# Mutations of a minibinder against a Mycobacteriales phosphopantetheine-binding protein

Target sequence: MADRGGVPPPVFTPTRYRPPHTPTEHIIADTFAEVLGLDRVGLDDNFFTLGGDSLLATRATTRLQLALNTEIPIRTLFDTPTVTDLANHLH

Starting binder sequence: SIELVRRQIRRNNRKLDETDRPARRALRRGDEEEARRLGAILDILKRWREALEEILAELEANQ

Co-folded model of the target and the binder:
């Protein structure tokens, strides 16, 4: 009930939450959140800063490759580690 | 950033060490299912080590 505008961001995330907008962004954000065990992941949140590691990244890219029917090499996730950057890369 | 990559390399190396010992133990006692499971994890970690070291080398060359 306290999820109104003006709520300060969580202590661990210096960036403001920007919700996903496109279907691809929703799929990526939901996948990152699920893999990281978080309630949500915003467009500008960095997967590795949020606690991601190589095993979690592999789980995320495996799910994304199936959901988006595309290849996501290890290099791509590390070079584009936010939802918006990865979505842009895939298009 | 370079520091993020270095942190991920250190984390990955720690996971390699933590996985390698039980994998060798599983092989010694003939636990094929556990050895296969841990071997798959080691393969992922080794691929990540290679990728992370390449990324670090590129970042350091561009400093």
């Amino acid at each position: 009930m306290a999820d109104r505008g003006g709520v300060p961001p969580p202590v661990f995330t210096p960036t403001r939450y920007r919700p996903p907008h496109t279907p691809t962004e929703h799929i990526i954000a939901d996948t990152f959140a699920e893999v990281l065990g978080l309630d949500r992941v915003g467009l500008d949140d960095n997967f590795f800063t949020l606690g991601g590691d190589s095993l979690l990244a592999t789980r995320a890219t495996t799910r994304l490759q199936l959901a988006l029917n595309t290849e996501i090499p290890i290099r791509t996730l590390f070079d584009t580690p936010t939802v918006t950057d990865l979505a842009n890369h895939l298009h | 950033s370079i520091e993020l990559v270095r942190r991920q390399i250190r984390r990955n190396n720690r996971k390699l060490d933590e996985t390698d010992r039980p994998a060798r133990r599983a092989l010694r006692r003939g636990d094929e299912e556990e050895a296969r499971r841990l071997g798959a994890i080691l393969d992922i970690l080794k691929r990540w080590r290679e990728a992370l070291e390449e990324i670090l080398a590129e970042l350091e060359a561009n400093q």

The site on the phosphopantetheine-binding protein combined hydrophobic helical residues (Phe48, Leu55, Ile74, Phe78) with polar ones (Ser54, Thr58, Arg75) and a loop bearing Gly52 and Asp53. Binder helix 1 lay against this loop, while helix 2 ran from target Leu55 toward Arg75. All structures and effects described here were predicted, and none was measured.

## Step 1. Position 55

Tryptophan in place of Ile55, on binder helix 2, was predicted to be, in short, far worse. The isoleucine had rested against target Arg75 and Phe78. The mutant could not be placed reliably, perhaps because the indole was too large for that space.

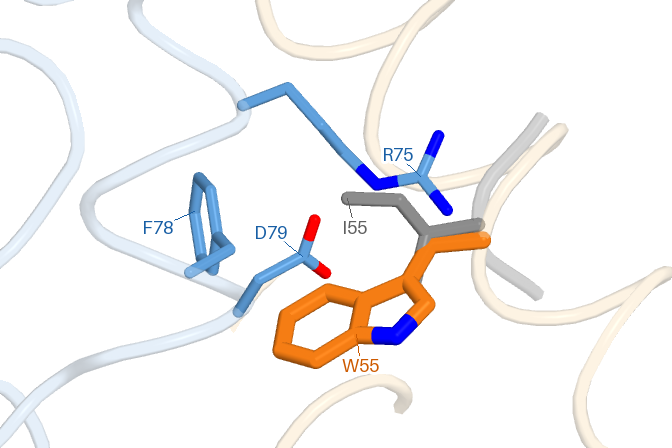
Tryptophan (orange) in place of binder Ile55 (gray), with target Arg75, Phe78 and Asp79 (blue). Throughout, dashed lines are the polar contacts of just the one model drawn; a bond that most other predictions lack is treated as absent in the text.

## Step 2. Positions 44 and 47

When helix 2 took on valine in place of Ile44 and phenylalanine in place of Arg47, predicted engagement was impaired. Ile44 had contacted target Leu55 and Thr58, and Arg47 had lain against target Ile74. No dependable binding geometry emerged, and the two effects could not be separated.

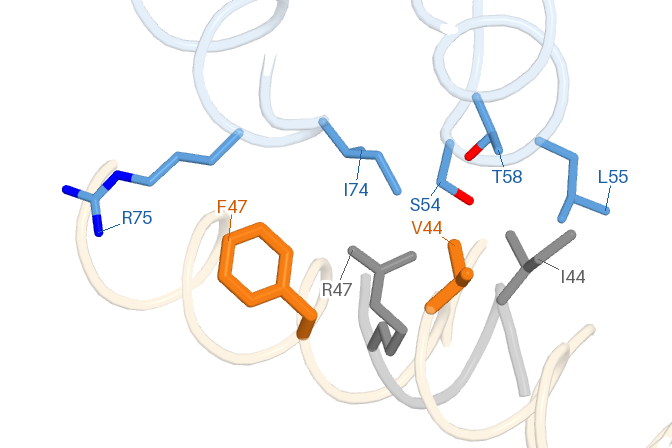
Valine and phenylalanine in place of binder Ile44 and Arg47, with target Leu55, Thr58 and Ile74.

## Step 3. Position 11

With lysine in place of Arg11 on helix 1, the modelled complex seemed about as tightly bound. Arginine had formed a salt bridge with target Asp53, whereas lysine only grazed target Gly52, suggesting that the bridge contributed little here. The mutation was not retained.

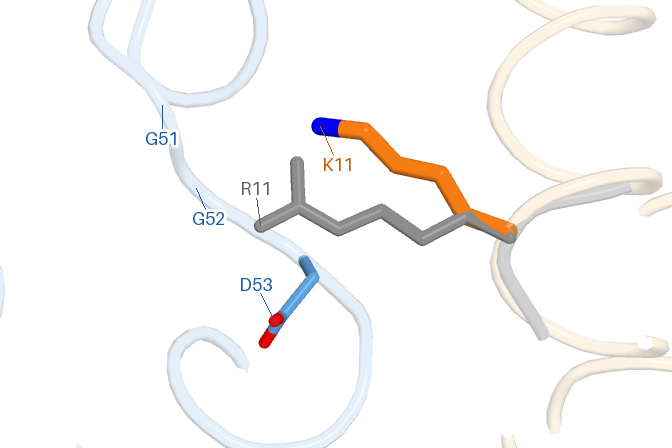
Lysine in place of binder Arg11, with target Gly51, Gly52 and Asp53.

## Step 4. Positions 44 and 47

With histidine in place of Ile44 and valine in place of Arg47, computed affinity fell. The original packing against target Leu55, Thr58 and Ile74 gave way to an uncertain placement. As in step 2, at least one of the original side chains appeared useful.

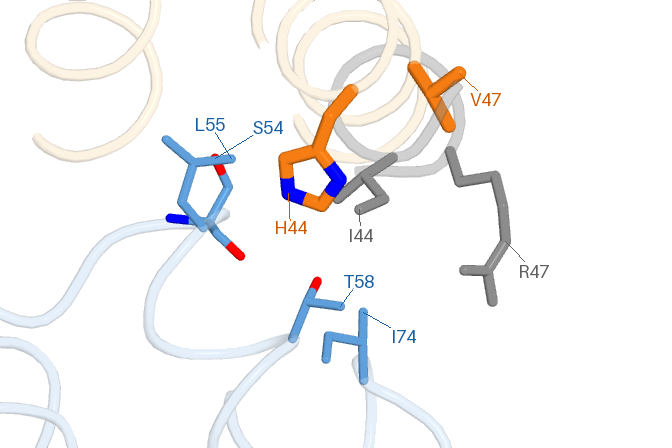
Histidine and valine in place of binder Ile44 and Arg47, with target Leu55, Thr58 and Ile74.

## Step 5. Position 12

The variant with glutamine in place of Asn12 on helix 1 was predicted to be a severely compromised binder. Asparagine had hydrogen-bonded to target Ser54, and the mutant found no convincing orientation. Glutamine carries the same amide one methylene farther out, so reach probably mattered.

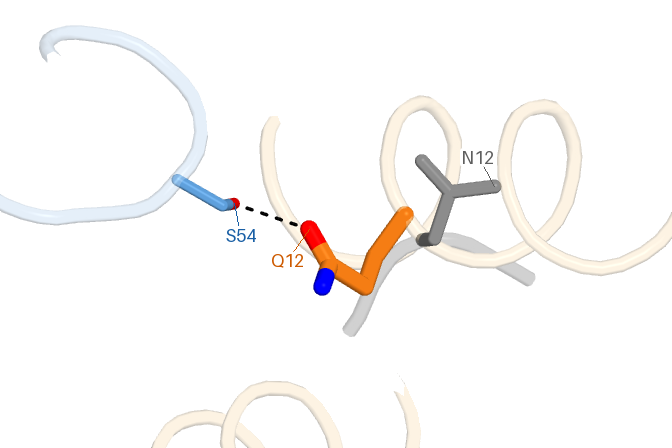
Glutamine in place of binder Asn12, with target Ser54.

## Step 6. Positions 7 and 51

For tyrosine in place of Arg7 and isoleucine in place of Ala51, the prediction was, in a word, better. On helix 2, alanine had scarcely reached target Ile74, whereas isoleucine packed against Ile74 and Arg75. Binder Trp48 also gained contact with target Phe78. Neither residue at position 7, on helix 1, made a persistent contact. Fuller hydrophobic packing was a plausible cause, although neither mutation was tested alone. This variant became the current lead.

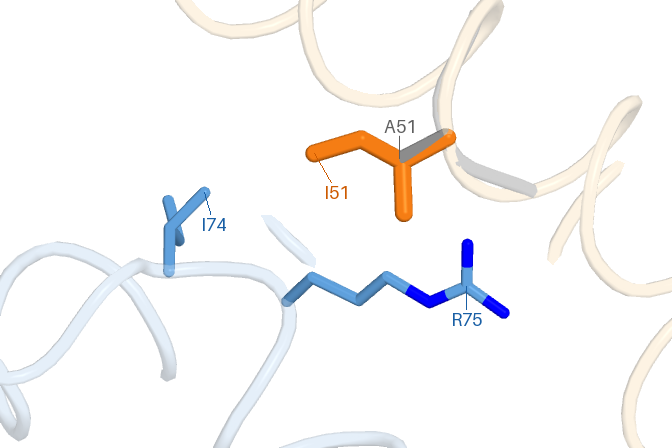
Isoleucine in place of binder Ala51, with target Ile74 and Arg75 and the previous binder superimposed on the new pose.

## Step 7. Positions 7 and 44

When the binder took on tryptophan in place of Tyr7 and glutamate in place of Ile44, its expected engagement was greatly impaired. Unlike tyrosine, tryptophan lay along the target loop from Val7 to Pro10 and hydrogen-bonded to its backbone. Glutamate kept contact with target Thr58, adding a hydrogen bond, but lost target Leu55. A charge beside that leucine may have outweighed the new contacts.

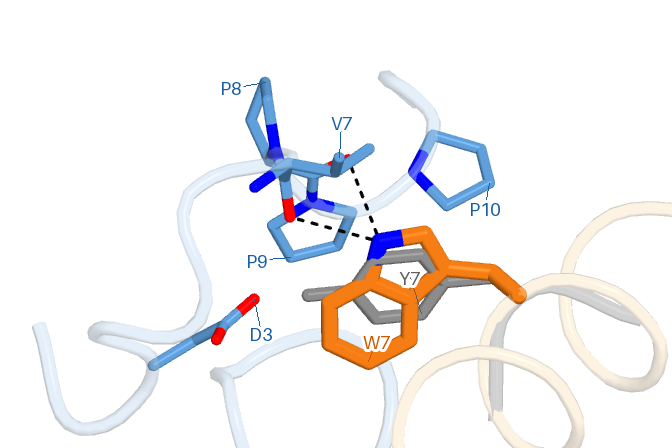
Tryptophan in place of binder Tyr7, with target Val7, Pro8, Pro9 and Pro10.

## Step 8. Position 48

With valine in place of Trp48 on helix 2, the modelled complex seemed far more loosely bound. Tryptophan had contacted target Ser54, Ala57, Ile74 and Phe78 and hydrogen-bonded to Thr58 and the Ser54 backbone. The small, apolar valine could not be expected to reproduce these interactions, and no reliable complex emerged in this background.

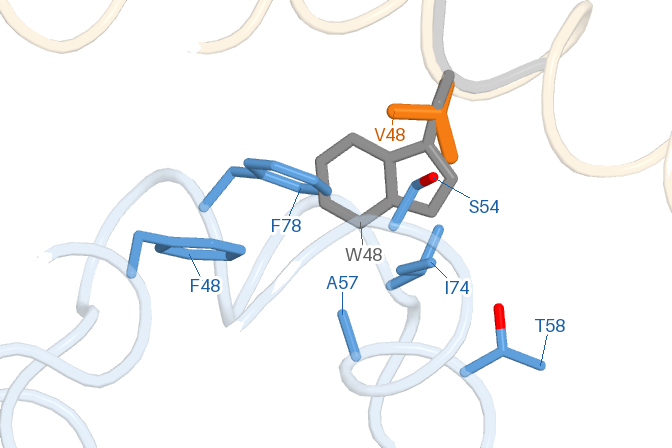
Valine in place of binder Trp48, with target Ser54, Ala57, Thr58, Ile74 and Phe78.

## Step 9. Positions 33 and 48

The variant with alanine in place of Glu33 and valine in place of Trp48 was computed to be a much poorer binder. Glu33, on helix 2, had made no lasting target contact. Placement was again uncertain, and removing this charge apparently did not offset the loss of the indole.

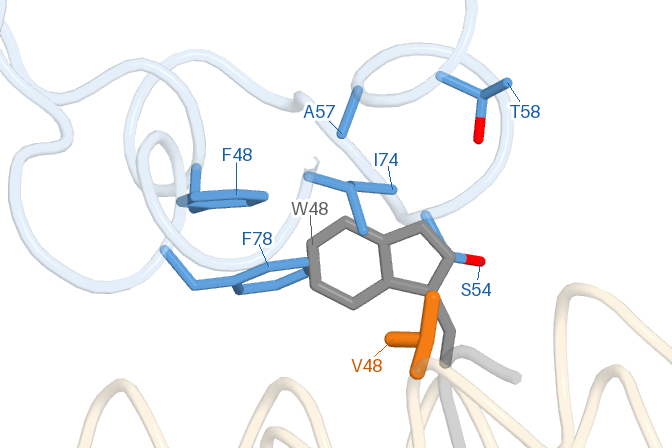
Valine in place of binder Trp48, with target Phe48, Ser54, Ile74 and Phe78.

## Step 10. Positions 4 and 7

Phenylalanine in place of both Leu4 and Tyr7 on helix 1 was predicted to be, put simply, far worse. Leu4 had only brushed target Asn46 and Phe48, and Tyr7 had lacked a stable partner. These sparse contacts did not explain why the mutant had no well-defined binding mode.

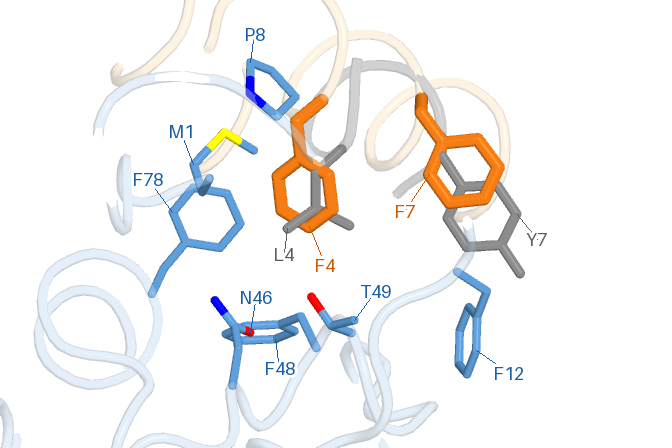
Phenylalanine in place of binder Leu4 and Tyr7, with target Pro8, Phe12, Asn46 and Phe48.

## Step 11. Positions 15 and 48

When the binder took on glutamine in place of Lys15 and valine in place of Trp48, its predicted engagement was enhanced. On helix 1, Gln15 exchanged the lysine's salt bridge with target Asp53 for a hydrogen bond and lay against target Leu55. Val48 contacted target Ser54 and Phe78, while binder Val5 lost Phe78.

Only Gln15 distinguished this variant from that of step 8, so it accounted for the reversal, possibly by letting the helices settle differently around the smaller residue. Its effect alongside Trp48 was not tested. Both mutations entered the current lead.

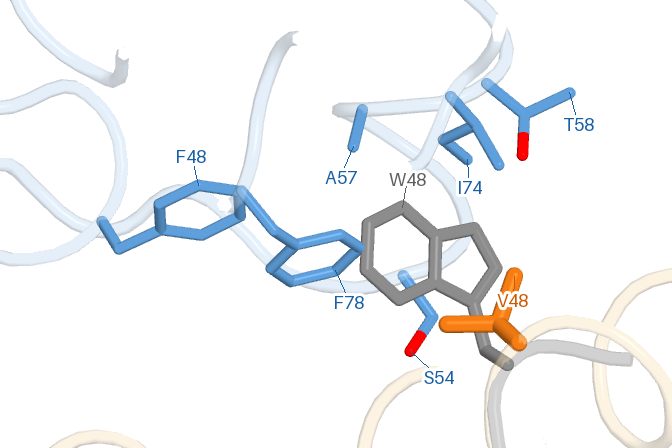
Valine in place of binder Trp48, with target Ser54, Thr58, Ile74 and Phe78.

## Step 12. Position 11

With lysine in place of Arg11, the modelled complex seemed more tightly bound. Both residues packed against target Asp53 and formed a salt bridge with it, so local contacts did not explain the gain, although binder Ile55 picked up target Arg75. The contrast with step 3 suggested that the value of lysine depended on the intervening mutations. This variant became the current lead.

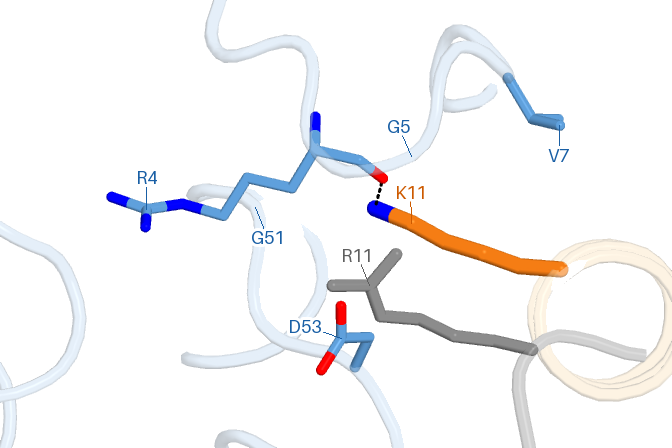
Lysine in place of binder Arg11, with target Arg4, Val7, Gly51 and Asp53.

## Step 13. Positions 14 and 45

With tyrosine in place of Arg14 and tryptophan in place of Leu45, predicted affinity fell sharply. Arg14 on helix 1 had leaned on target Val7, and Leu45 on helix 2 on target Leu55. The mutant lacked a trustworthy placement, and either aromatic ring might have crowded the interface.

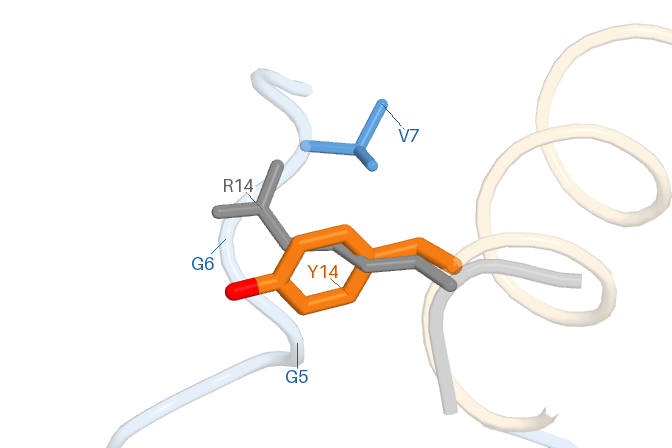
Tyrosine in place of binder Arg14, with target Gly5, Gly6 and Val7.

## Step 14. Positions 41 and 45

The variant with valine in place of Ile41 and tryptophan in place of Leu45 was modelled as a badly compromised binder. Both original helix 2 residues had packed around target Leu55, and the mutant's position was unresolved. Recurrence of the loss cast suspicion on Trp45, though it was never tested alone.

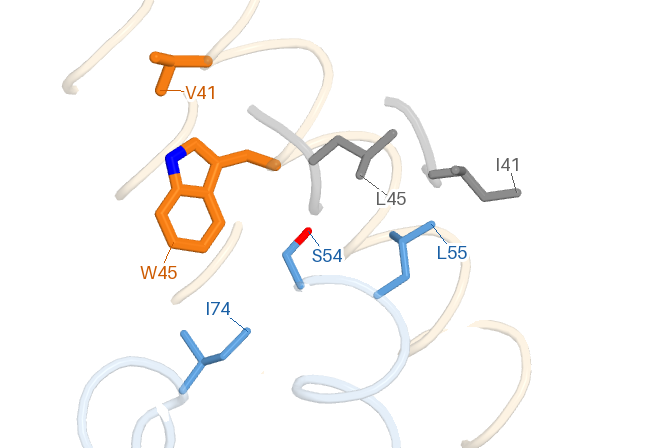
Valine and tryptophan in place of binder Ile41 and Leu45, with target Ser54, Leu55 and Ile74.

## Step 15. Positions 4 and 7

For histidine in place of Leu4 and tryptophan in place of Tyr7, the computed verdict was far worse. In the current lead, Tyr7 lay along target Val7 to Pro10. Tryptophan kept this packing but moved the backbone hydrogen bond from Val7 to Pro8. Leu4 had contacted target Phe12 and Phe48, whereas histidine kept only Phe48, and binder Gln8 lost its bond to target Gly52. The more polar histidine may have suited this aromatic patch poorly.

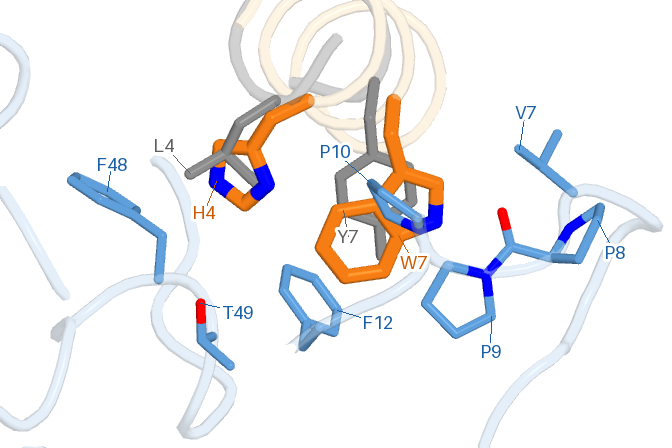
Histidine and tryptophan in place of binder Leu4 and Tyr7, with target Val7 to Pro10, Phe12 and Phe48.

## Step 16. Positions 3 and 8

When helix 1 took on glycine in place of Glu3 and histidine in place of Gln8, expected engagement was severely impaired. Position 8 stayed against target Phe48, but its hydrogen bond moved from the backbone of target Gly52 to that of Phe48, which binder Leu4 no longer contacted. Neither residue at position 3 held a target contact, although glycine could have destabilized the helix.

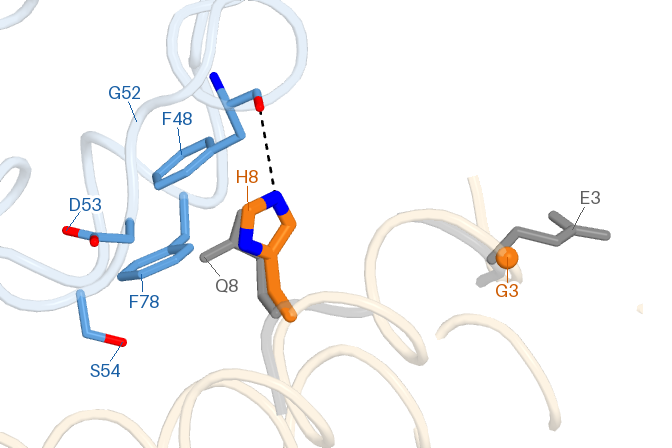
Glycine and histidine in place of binder Glu3 and Gln8, with target Phe48 and Gly52.

## Step 17. Positions 7 and 58

With valine in place of Tyr7 and glutamine in place of Glu58, the predicted complex seemed about as tightly bound. Valine gave up the tyrosine's loop contacts, and on helix 2 a hydrogen bond replaced the salt bridge to target Arg75. Binder Lys11 lost target Asp53, while binder Gln15 gained packing against target Leu55. The lost contacts were apparently dispensable or compensated. The current lead was unchanged.

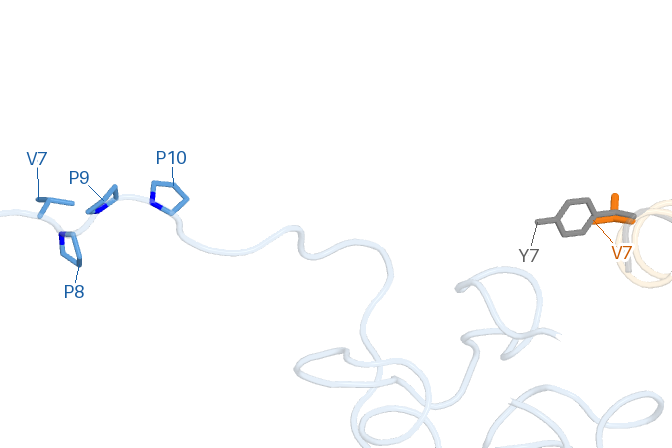
Valine in place of binder Tyr7, with target Val7, Pro8, Pro9 and Pro10.

## Step 18. Positions 51 and 58

With glutamine in place of Ile51 and asparagine in place of Glu58, computed affinity fell steeply. Position 51 traded packing against target Arg75 for a bond to its backbone, and the shorter Asn58 offered nothing for the lost salt bridge. Binder Val48 gained target Ile74, but binder Lys11 lost its bridge to target Asp53. A looser hold on the Arg75 side chain was a plausible cause.

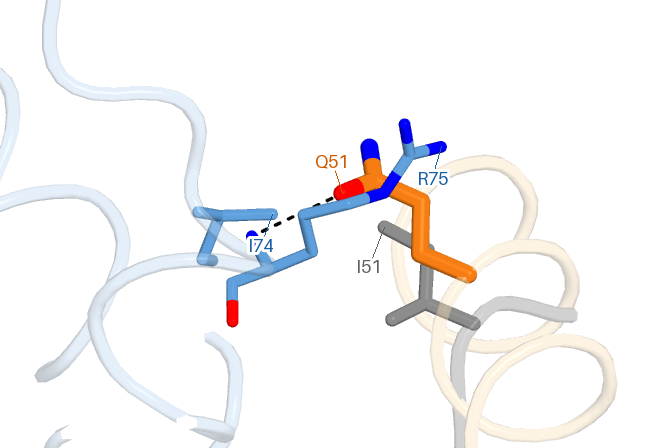
Glutamine in place of binder Ile51, with target Ile74 and Arg75.

## Final design and preferences of the target

The best design arose in step 12 and was predicted to bind far better than the starting sequence. It carried Tyr7, Lys11, Gln15, Val48 and Ile51.

Final binder sequence: SIELVRYQIRKNNRQLDETDRPARRALRRGDEEEARRLGAILDILKRVREILEEILAELEANQ

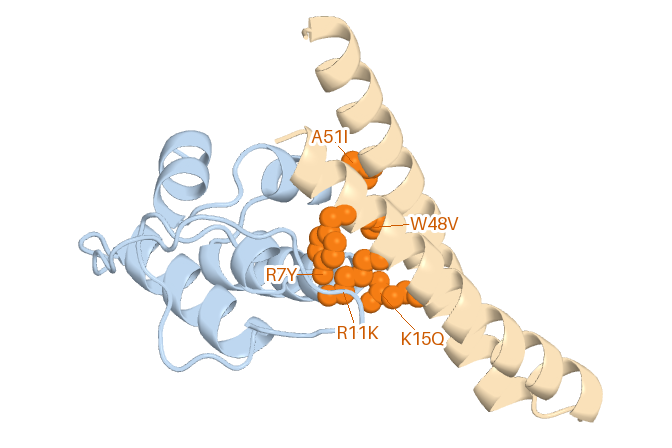
The final complex, with the target in pale blue, the binder in pale orange and side chains that differ from the start as orange spheres.

On helix 2, the predictions favored an aliphatic face: binder Ile41, Ile44 and Leu45 around target Leu55, and binder Val48, Ile51, Leu52 and Ile55 across target Arg75 and Phe78. Binder Glu54 and Glu58 paired with Arg75, although a variant with Gln58 was tolerated.

On helix 1, they favored leucine at position 4 against target Phe12 and Phe48, followed by polar groups of suitable reach: binder Gln8 to the target Gly52 backbone, Asn12 to target Ser54, and Lys11 and Gln15 to target Asp53. Binder Tyr7 covered the target's proline-rich loop but appeared replaceable.

The predictions disfavored tryptophan at binder position 55 and glutamine at 12. Paired mutations also argued, less directly, against tryptophan at 45, polar residues at 44 or 51, and rings at 4 or 8. Some preferences depended on context: valine at 48 was favored only alongside Gln15, and lysine at 11 helped only in the later background.